# A nanobody against adenylyl-sulfate kinase

The starting design was a 113-residue nanobody set against a helix and a neighbouring strand of adenylyl-sulfate kinase from an uncultured Oscillibacter species. All structures here were computed, and every verdict on binding came from prediction rather than measurement.

Target sequence: MNPFVLCFTGISGSGKTTLANAVANRLEEKGIPLHVIDGDVLREDLGHLFGYTKEERKKQTQVVKVLAKYLTQHKVNVLVSIVAPYDDIRKSMRSFLGKDFYLVYVRCPYEVCEQRDVKGYYRLVKNQQIQNLNGANDPYEAPEDADMMVDTSVSSVEDCTAYILAFLRTHGFLE

Starting nanobody: DVQLVESGGGLVQPGGSLRLSCAASESNYISREAAWYRQGPGEQRELVAVIQRRDIPIYADSVKGRFTISRDNAKNMVYLLMSNLRPEDTAVYYCNRPFEKPWGQGTQVTVSS

Predicted structure:
């Protein structure tokens, strides 16, 4: 049984972390070894080594893909939750991690994400207290090559999770 | 605005088969990705099957092995072949792109026990 890397990309407030954790919980119930790499948690664990410009996001992604590679070499499945706003970043991950890398685009309209504002980032951008929020004052390049797209503004977390689990099953990672 | 027309539904006995068809008014709307959903009596709409560009179709657990989604790009058509139908498959069936909002009228499938 080959391990997989499932990368959830989307703007802040899209539900990517919620979905990654929901999928992780369902995999844990099945006894499947996994690790979740959450972009915000990783930044904190790295002592905020990298910032939020395009070049610094590329550097953080280097760390993410190397960690994912090492985890999969030890038969641990990987769920990644990061904004990953630029197409070249996502393509770099896919090229590096190979055939068992899958990209999930977690689509959510900007206005819905802004109203959710779970982490307060959109309010801080409005008050000019932070910069480099992709989808707001920096671009988010919507993927056209994602392996899956889900939209948390259209469907419940449960329905999106069921779809992702069905995808994993179809590709031989689950029974 | 895109119009989605589902057809092929009807009344069948358990164990029977039906083939649903889906056409979109815009020529490329369902050519890369398409999905079938269903909504049973008193239930929320649920995803049944997805066909994406050059990838293995994805099926809900409840229909895997019994339903087959397929596509004819020359005709701009998507199909759902339903075999070994069960009463719980009774629903209005809809097609669209995955996770898109405008819905057609759907086509009723009724499996009488």
């Amino acid at each position: 049984m080959n391990p997989f890397v499932l990368c959830f990309t989307g703007i802040s407030g899209s539900g990517k972390t919620t979905l990654a954790n929901a999928v992780a919980n369902r995999l844990e119930e099945k006894g499947i070894p996994l690790h979740v790499i959450d972009g915000d948690v990783l930044r904190e664990d790295l002592g905020h080594l990298f910032g939020y410009t395009k070049e610094e996001r590329k550097k953080q992604t280097q760390v993410v893909k190397v960690l994912a590679k090492y985890l999969t070499q030890h038969k641990v499945n990987v769920l990644v939750s990061i904004v990953a706003p630029y197409d070249d970043i996502r393509k770099s991950m896919r090229s590096f991690l190979g055939k068992d890398f899958y990209l999930v685009y977690v689509r959510c309209p900007y206005e819905v994400c802004e109203q959710r504002d779970v982490k307060g980032y959109y309010r801080l951008v409005k008050n000019q207290q932070i910069q480099n929020l992709n989808g707001a004052n920096d671009p988010y390049e919507a993927p056209e090559d994602a392996d899956m797209m889900v939209d948390t503004s259209v469907s419940s977390v449960e329905d999106c999770t069921a779809y992702i689990l069905a995808f994993l099953r179809t590709h031989g990672f689950l029974e | 605005d895109v119009q989605l027309v589902e057809s092929g539904g009807g009344l069948v006995q358990p164990g029977g088969s039906l083939r649903l068809s889906c056409a979109a008014s815009e020529s490329n709307y369902i050519s890369r990705e398409a999905a079938w959903y269903r909504q049973g009596p008193g239930e929320q709409r649920e995803l049944v099957a997805v066909i994406q560009r050059r990838d293995i179709p994805i099926y809900a657990d409840s229909v895997k092995g019994r339903f087959t989604i397929s596509r004819d790009n020359a005709k701009n058509m998507v199909y759902l072949l339903m075999s070994n139908l069960r009463p719980e498959d009774t629903a209005v069936y809809y097609c669209n792109r995955p996770f898109e909002k405008p819905w057609g009228q759907g086509t009723q499938v009724t499996v009488s026990s």

With each chain numbered sequentially, the nanobody's framework residue L47 and CDR2 residues V50, I56 and I58 lay along the target helix spanning Y163 to H171. Nanobody Q52 and D55 added hydrogen bonds, while CDR3 placed F99 against the target's M149–D151 strand and paired E100 with target R107. Each round mutated the incumbent, the best design so far. Mutated positions always belong to the nanobody, and their contact partners to the target.

## Round 1: Q52Y and I56V

Together, these CDR2 mutations were predicted to impair binding. Q52 had hydrogen-bonded to Y163 and the D147 backbone, and I56 had rested on T170. The variant had no reliable pose, and the effects of the bulkier tyrosine and shorter valine could not be separated. The starting design was kept.

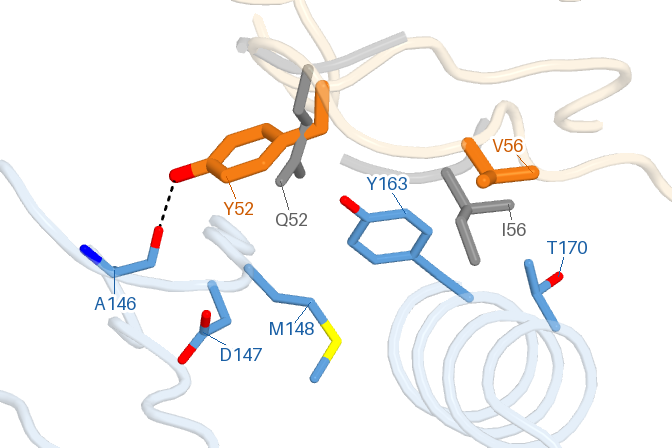
Q52Y and I56V near target D147, Y163 and T170, with old side chains gray, new ones orange and target residues blue. These views use one predicted model apiece and draw its polar contacts as dashes; the text goes by what most predictions agree on, which may be fewer bonds.

## Round 2: F99Q

F99Q, in CDR3, underperformed in silico and was dropped. The phenylalanine had covered M149, V150, D151, S155 and Y163, its backbone bonding to R107. The glutamine variant could not be placed confidently, suggesting that this arrangement relied on the ring's broad nonpolar surface.

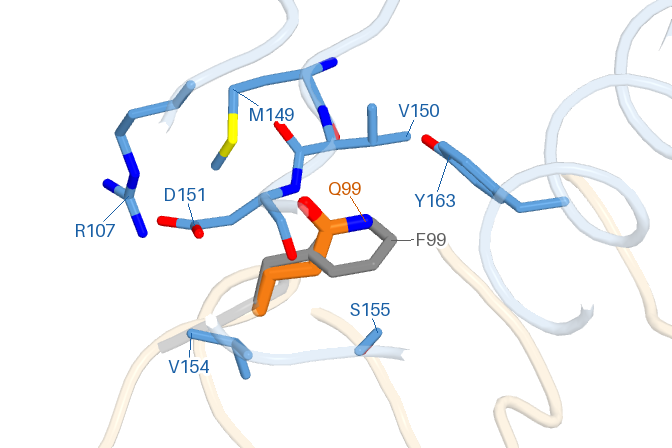
F99Q overlaid on the earlier pose, near target M149–D151 and Y163.

## Round 3: V50L and F99D

The modelled interface deteriorated with V50L and F99D, and neither was retained. V50 and F99 had both touched Y163. No dependable pose emerged; leucine may have crowded the helix, or aspartate may have been repelled by D151.

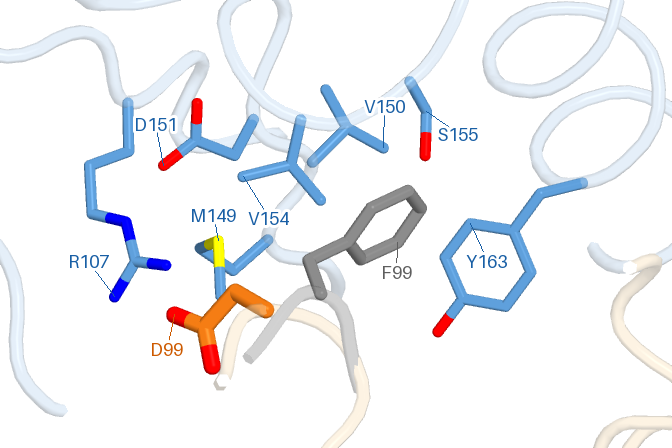
F99D overlaid on the earlier pose, near target R107, D151 and Y163.

## Round 4: I58L

I58L was predicted to diminish binding and was set aside. Isoleucine had nestled against Y163, A166 and F167, whereas its isomer left the pose uncertain. Branching position, rather than hydrophobicity, presumably mattered in this setting.

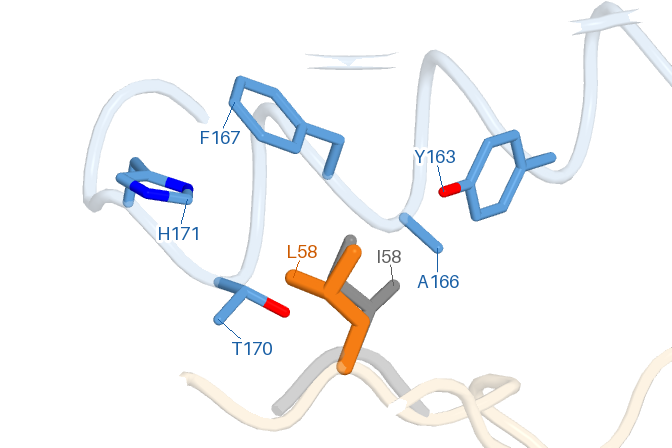
I58L overlaid on the earlier pose, near target Y163, A166 and F167.

## Round 5: D55E and F99Y

This pair was predicted to be deleterious, leaving the starting design in place. D55 had hydrogen-bonded to H171, and F99 had lain against the strand. Both mutations were conservative, adding a methylene and a hydroxyl respectively, yet no convincing pose remained to show which was responsible.

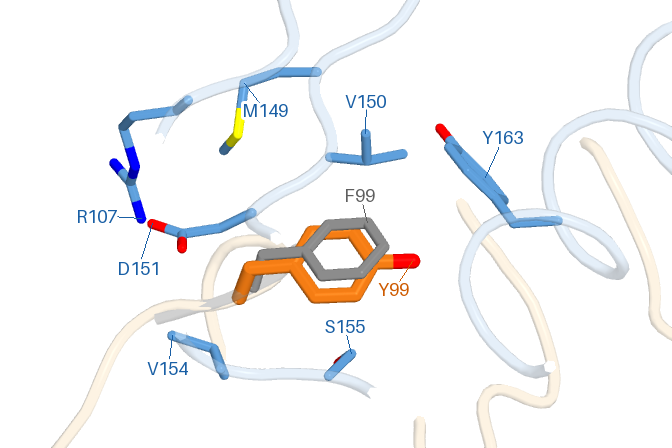
F99Y overlaid on the earlier pose, near target M149–D151 and S155.

## Round 6: Q52F and F99Q

Q52F with F99Q was predicted to boost binding greatly, and the variant became the incumbent. The pose shifted. F52 traded glutamine's hydrogen bonds for packing against M148, Y163, F167, T170 and H171, a largely hydrophobic patch well suited to an aromatic ring. Q99 hydrogen-bonded to S155 and the backbones of M149 and D151, as an amide can along an exposed strand edge.

Nanobody L47, V50 and I58 lost contact with Y163, while E33 in CDR1 gained hydrogen bonds to Y163 and the M149 backbone. Since F99Q alone had underperformed, its value evidently depended on F52 and the new pose. Q52F was never tested alone.

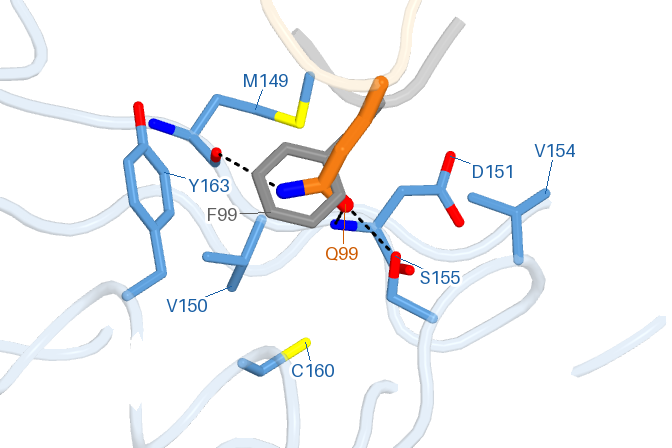
F99Q beside target M149, V150, D151 and S155.

## Round 7: P57L

The modelled interface deteriorated sharply with P57L, which was discarded. This CDR2 proline had hydrogen-bonded to T170 through its backbone. Leucine could in principle do likewise, so that contact did not explain why the pose became unreliable.

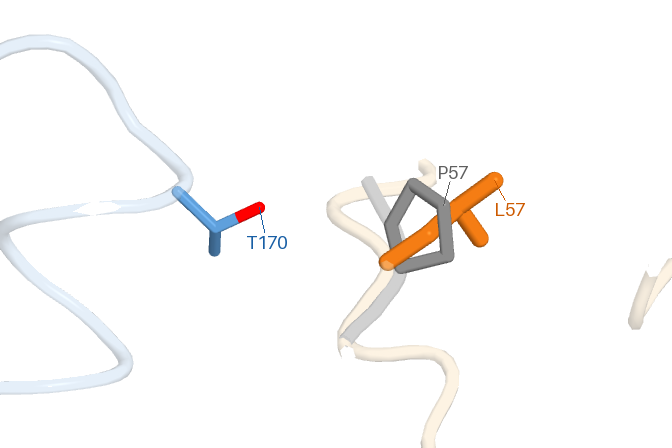
P57L overlaid on the earlier pose, near target T170.

## Round 8: I56T

I56T was predicted to improve binding and was carried forward. Isoleucine had simply leaned on T170 and H171; threonine stayed against H171 and also hydrogen-bonded to it. A hydroxyl on a similarly branched side chain probably suited the polar histidine better.

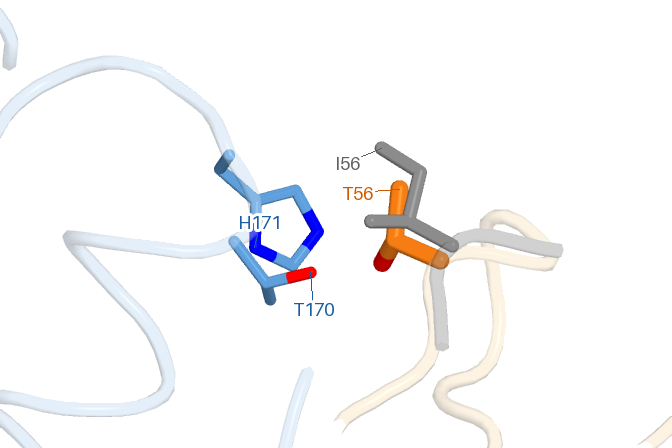
I56T beside target T170 and H171.

## Round 9: I58V

I58V underperformed badly in silico, and the incumbent stood. Isoleucine now lay across Y163, A166 and T170. The valine variant lacked a trustworthy pose, perhaps because its shorter side chain could not fill that space.

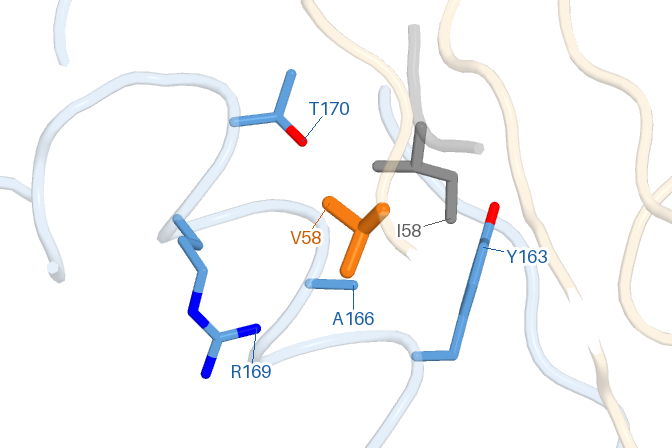
I58V beside target Y163, A166 and T170.

## Round 10: R53M

R53M, in CDR2, was predicted to impair binding severely and was rejected. Arginine had packed against D145, in an acidic loop. Methionine gave no credible pose, hinting that positive charge helped here even without a salt bridge.

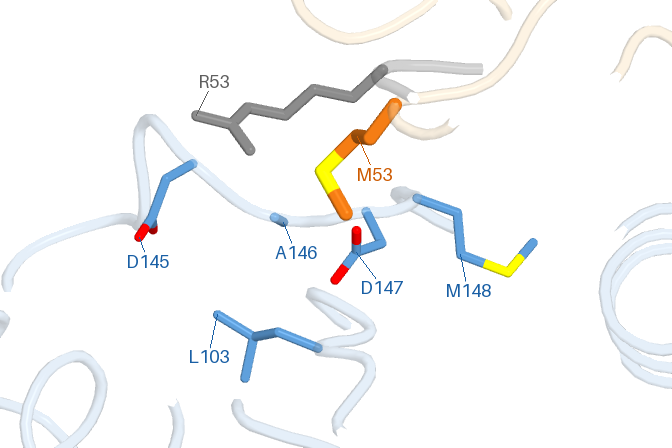
R53M overlaid on the earlier pose, near target D145–M148.

## Round 11: P57R and P98A

Combining P57R with P98A was predicted to diminish binding, so neither was kept. R57 preserved the backbone bond to T170. In CDR3, P98 had packed on Y163, but alanine only grazed M149. Nanobody E100 gained contact with M149, while Q99 lost its hold on D151. A loosened CDR3 was a plausible cause, though neither mutation was isolated.

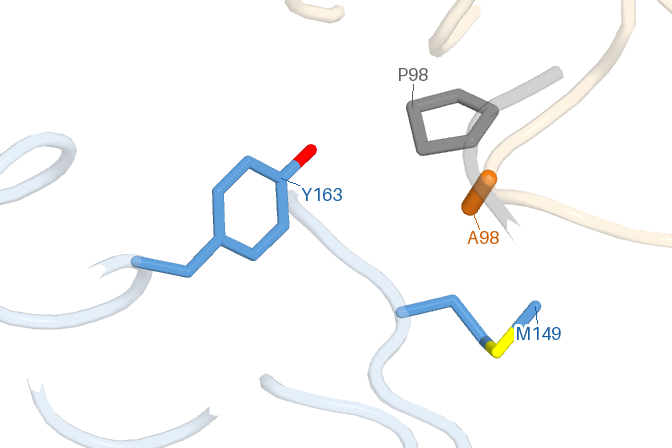
P98A beside target M149 and Y163.

## Round 12: P57L and I58L

This pair was predicted to be neutral, and the incumbent remained. L58 met Y163, A166 and T170 as isoleucine had. L57 lost the backbone bond and merely brushed T170, which F52 no longer touched. Leucine at 58 apparently offset the large penalty of P57L alone, though the contacts did not reveal how.

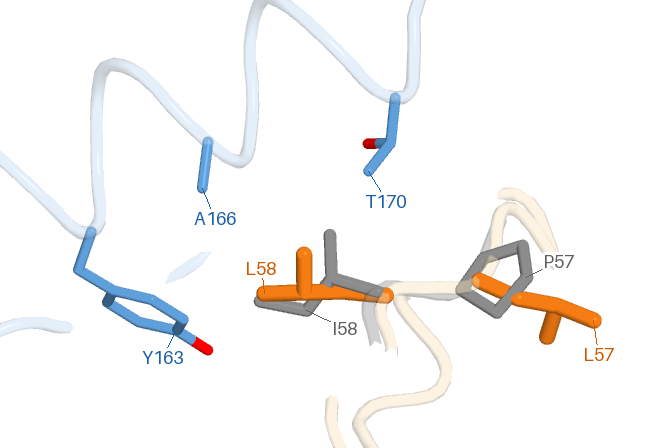
P57L and I58L beside target Y163, A166 and T170.

## Round 13: E33W and R54Y

These mutations were predicted to be strongly deleterious and were abandoned. E33 had bonded to M149 and Y163. R54, in CDR2, had formed a salt bridge with D147 and hydrogen bonds to the K99 and F101 backbones, despite lying near the like-charged R94. The variant had no well-defined pose; either aromatic replacement could have broken these polar links.

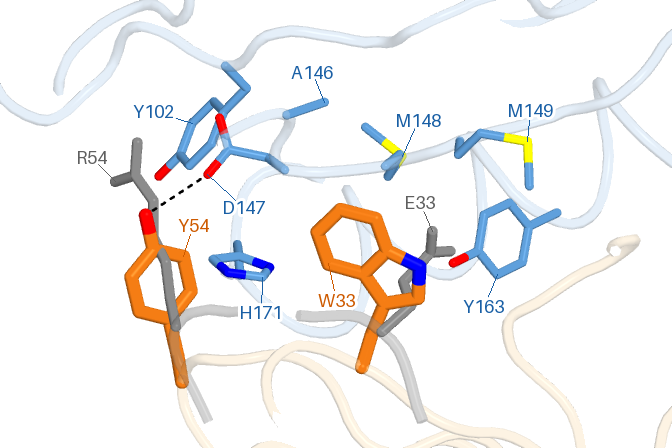
E33W and R54Y near target Y102, D147, M149 and Y163.

## Round 14: P98L

P98L was predicted to diminish binding greatly and went no further. Proline had sat against Y163, and the leucine variant could not be positioned reliably. Along with the alanine variant, this suggested that proline's compact ring or its backbone restraint mattered.

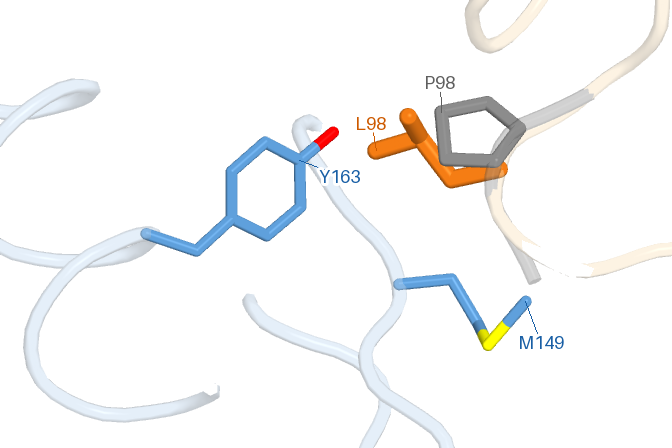
P98L overlaid on the earlier pose, near target M149 and Y163.

## Round 15: F52V

With F52V the modelled interface deteriorated drastically, so phenylalanine stayed. Its ring had bridged M148 on the strand and Y163, F167, T170 and H171 on the helix. Valine, though hydrophobic, was probably too small to span them, and the pose became doubtful.

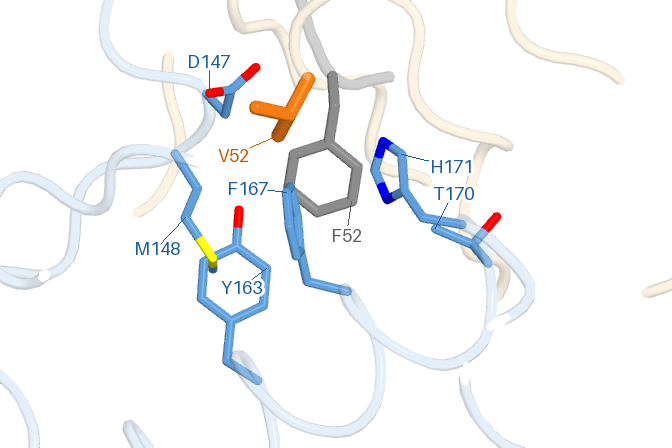
F52V overlaid on the earlier pose, near target M148, Y163, F167 and H171.

## Round 16: I58L

This time I58L outperformed the incumbent in silico and replaced it. Leucine kept the contacts with Y163 and A166 but left T170, and nanobody R53 came near the like-charged R94. Neither change explained the gain. The contrast with round 4 suggested that the shifted pose accommodated leucine's shape better.

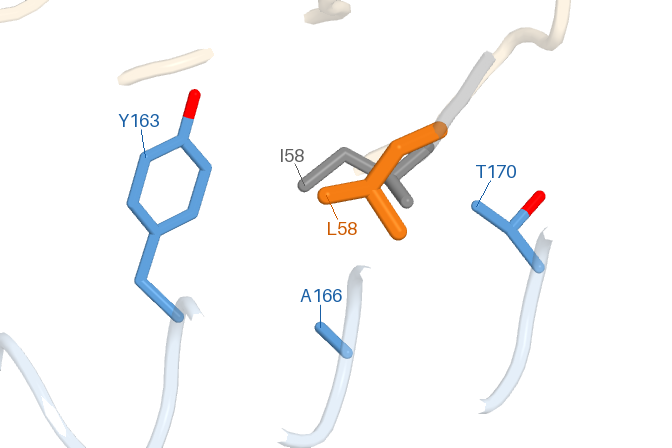
I58L beside target Y163, A166 and T170.

## Round 17: E33M

E33M was predicted to impair binding and was not adopted. Methionine retained the packing on M148 but lost glutamate's hydrogen bonds to Y163 and the M149 backbone. Nanobody R53 gained a salt bridge with D147, and Q99 packed on M149 and Y163, apparently without making up the loss.

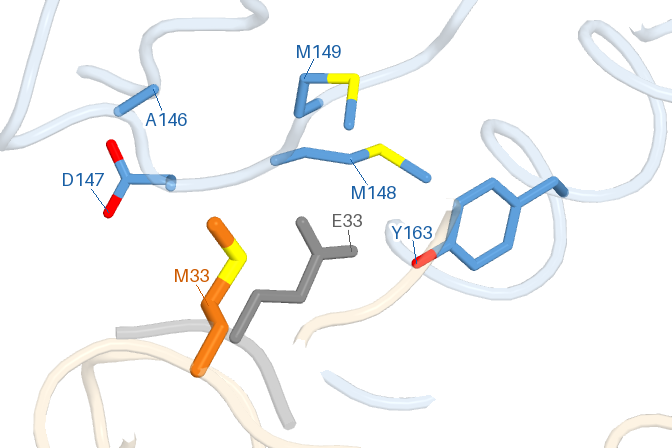
E33M beside target M148, M149 and Y163.

## The final design

The best design came from round 16 and carried Q52F, I56T, I58L and F99Q. It far outperformed the start in silico, with a confidently predicted interface.

Final nanobody: DVQLVESGGGLVQPGGSLRLSCAASESNYISREAAWYRQGPGEQRELVAVIFRRDTPLYADSVKGRFTISRDNAKNMVYLLMSNLRPEDTAVYYCNRPQEKPWGQGTQVTVSS

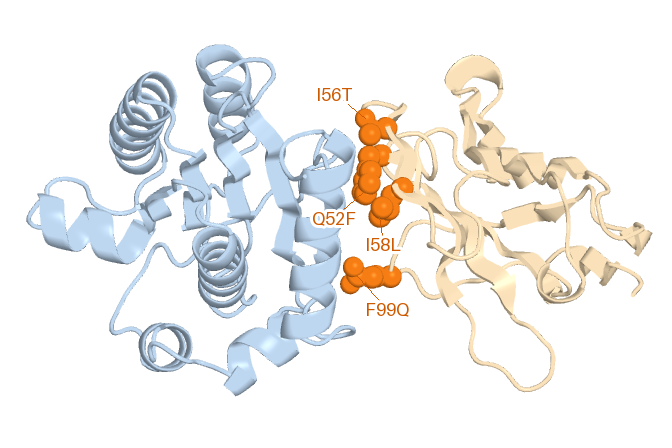
The final complex, with the target pale blue, the nanobody pale orange and the mutated side chains as orange spheres.

## What this target wants from a binder

The predictions favored a hydrophobic centre with polar anchors around it. On the binder, that meant phenylalanine at 52 between target M148 and the helix, leucine at 58 against Y163 and A166, and proline at 98 on Y163. Around these, glutamate at 33 and glutamine at 99 satisfied the target strand's backbone, and threonine at 56 bonded to H171. Binder R53 and R54 faced the acidic D145–D147 loop, E100 paired with target R107, and P57 held T170 through its backbone.

The predictions disfavored shrinking 52 or 58 to valine, replacing either proline, and exchanging the charged residues at 33 or 53 for methionine. These preferences belonged to the shifted pose: F99Q and I58L each underperformed in silico on the starting design, yet both appeared in the final one.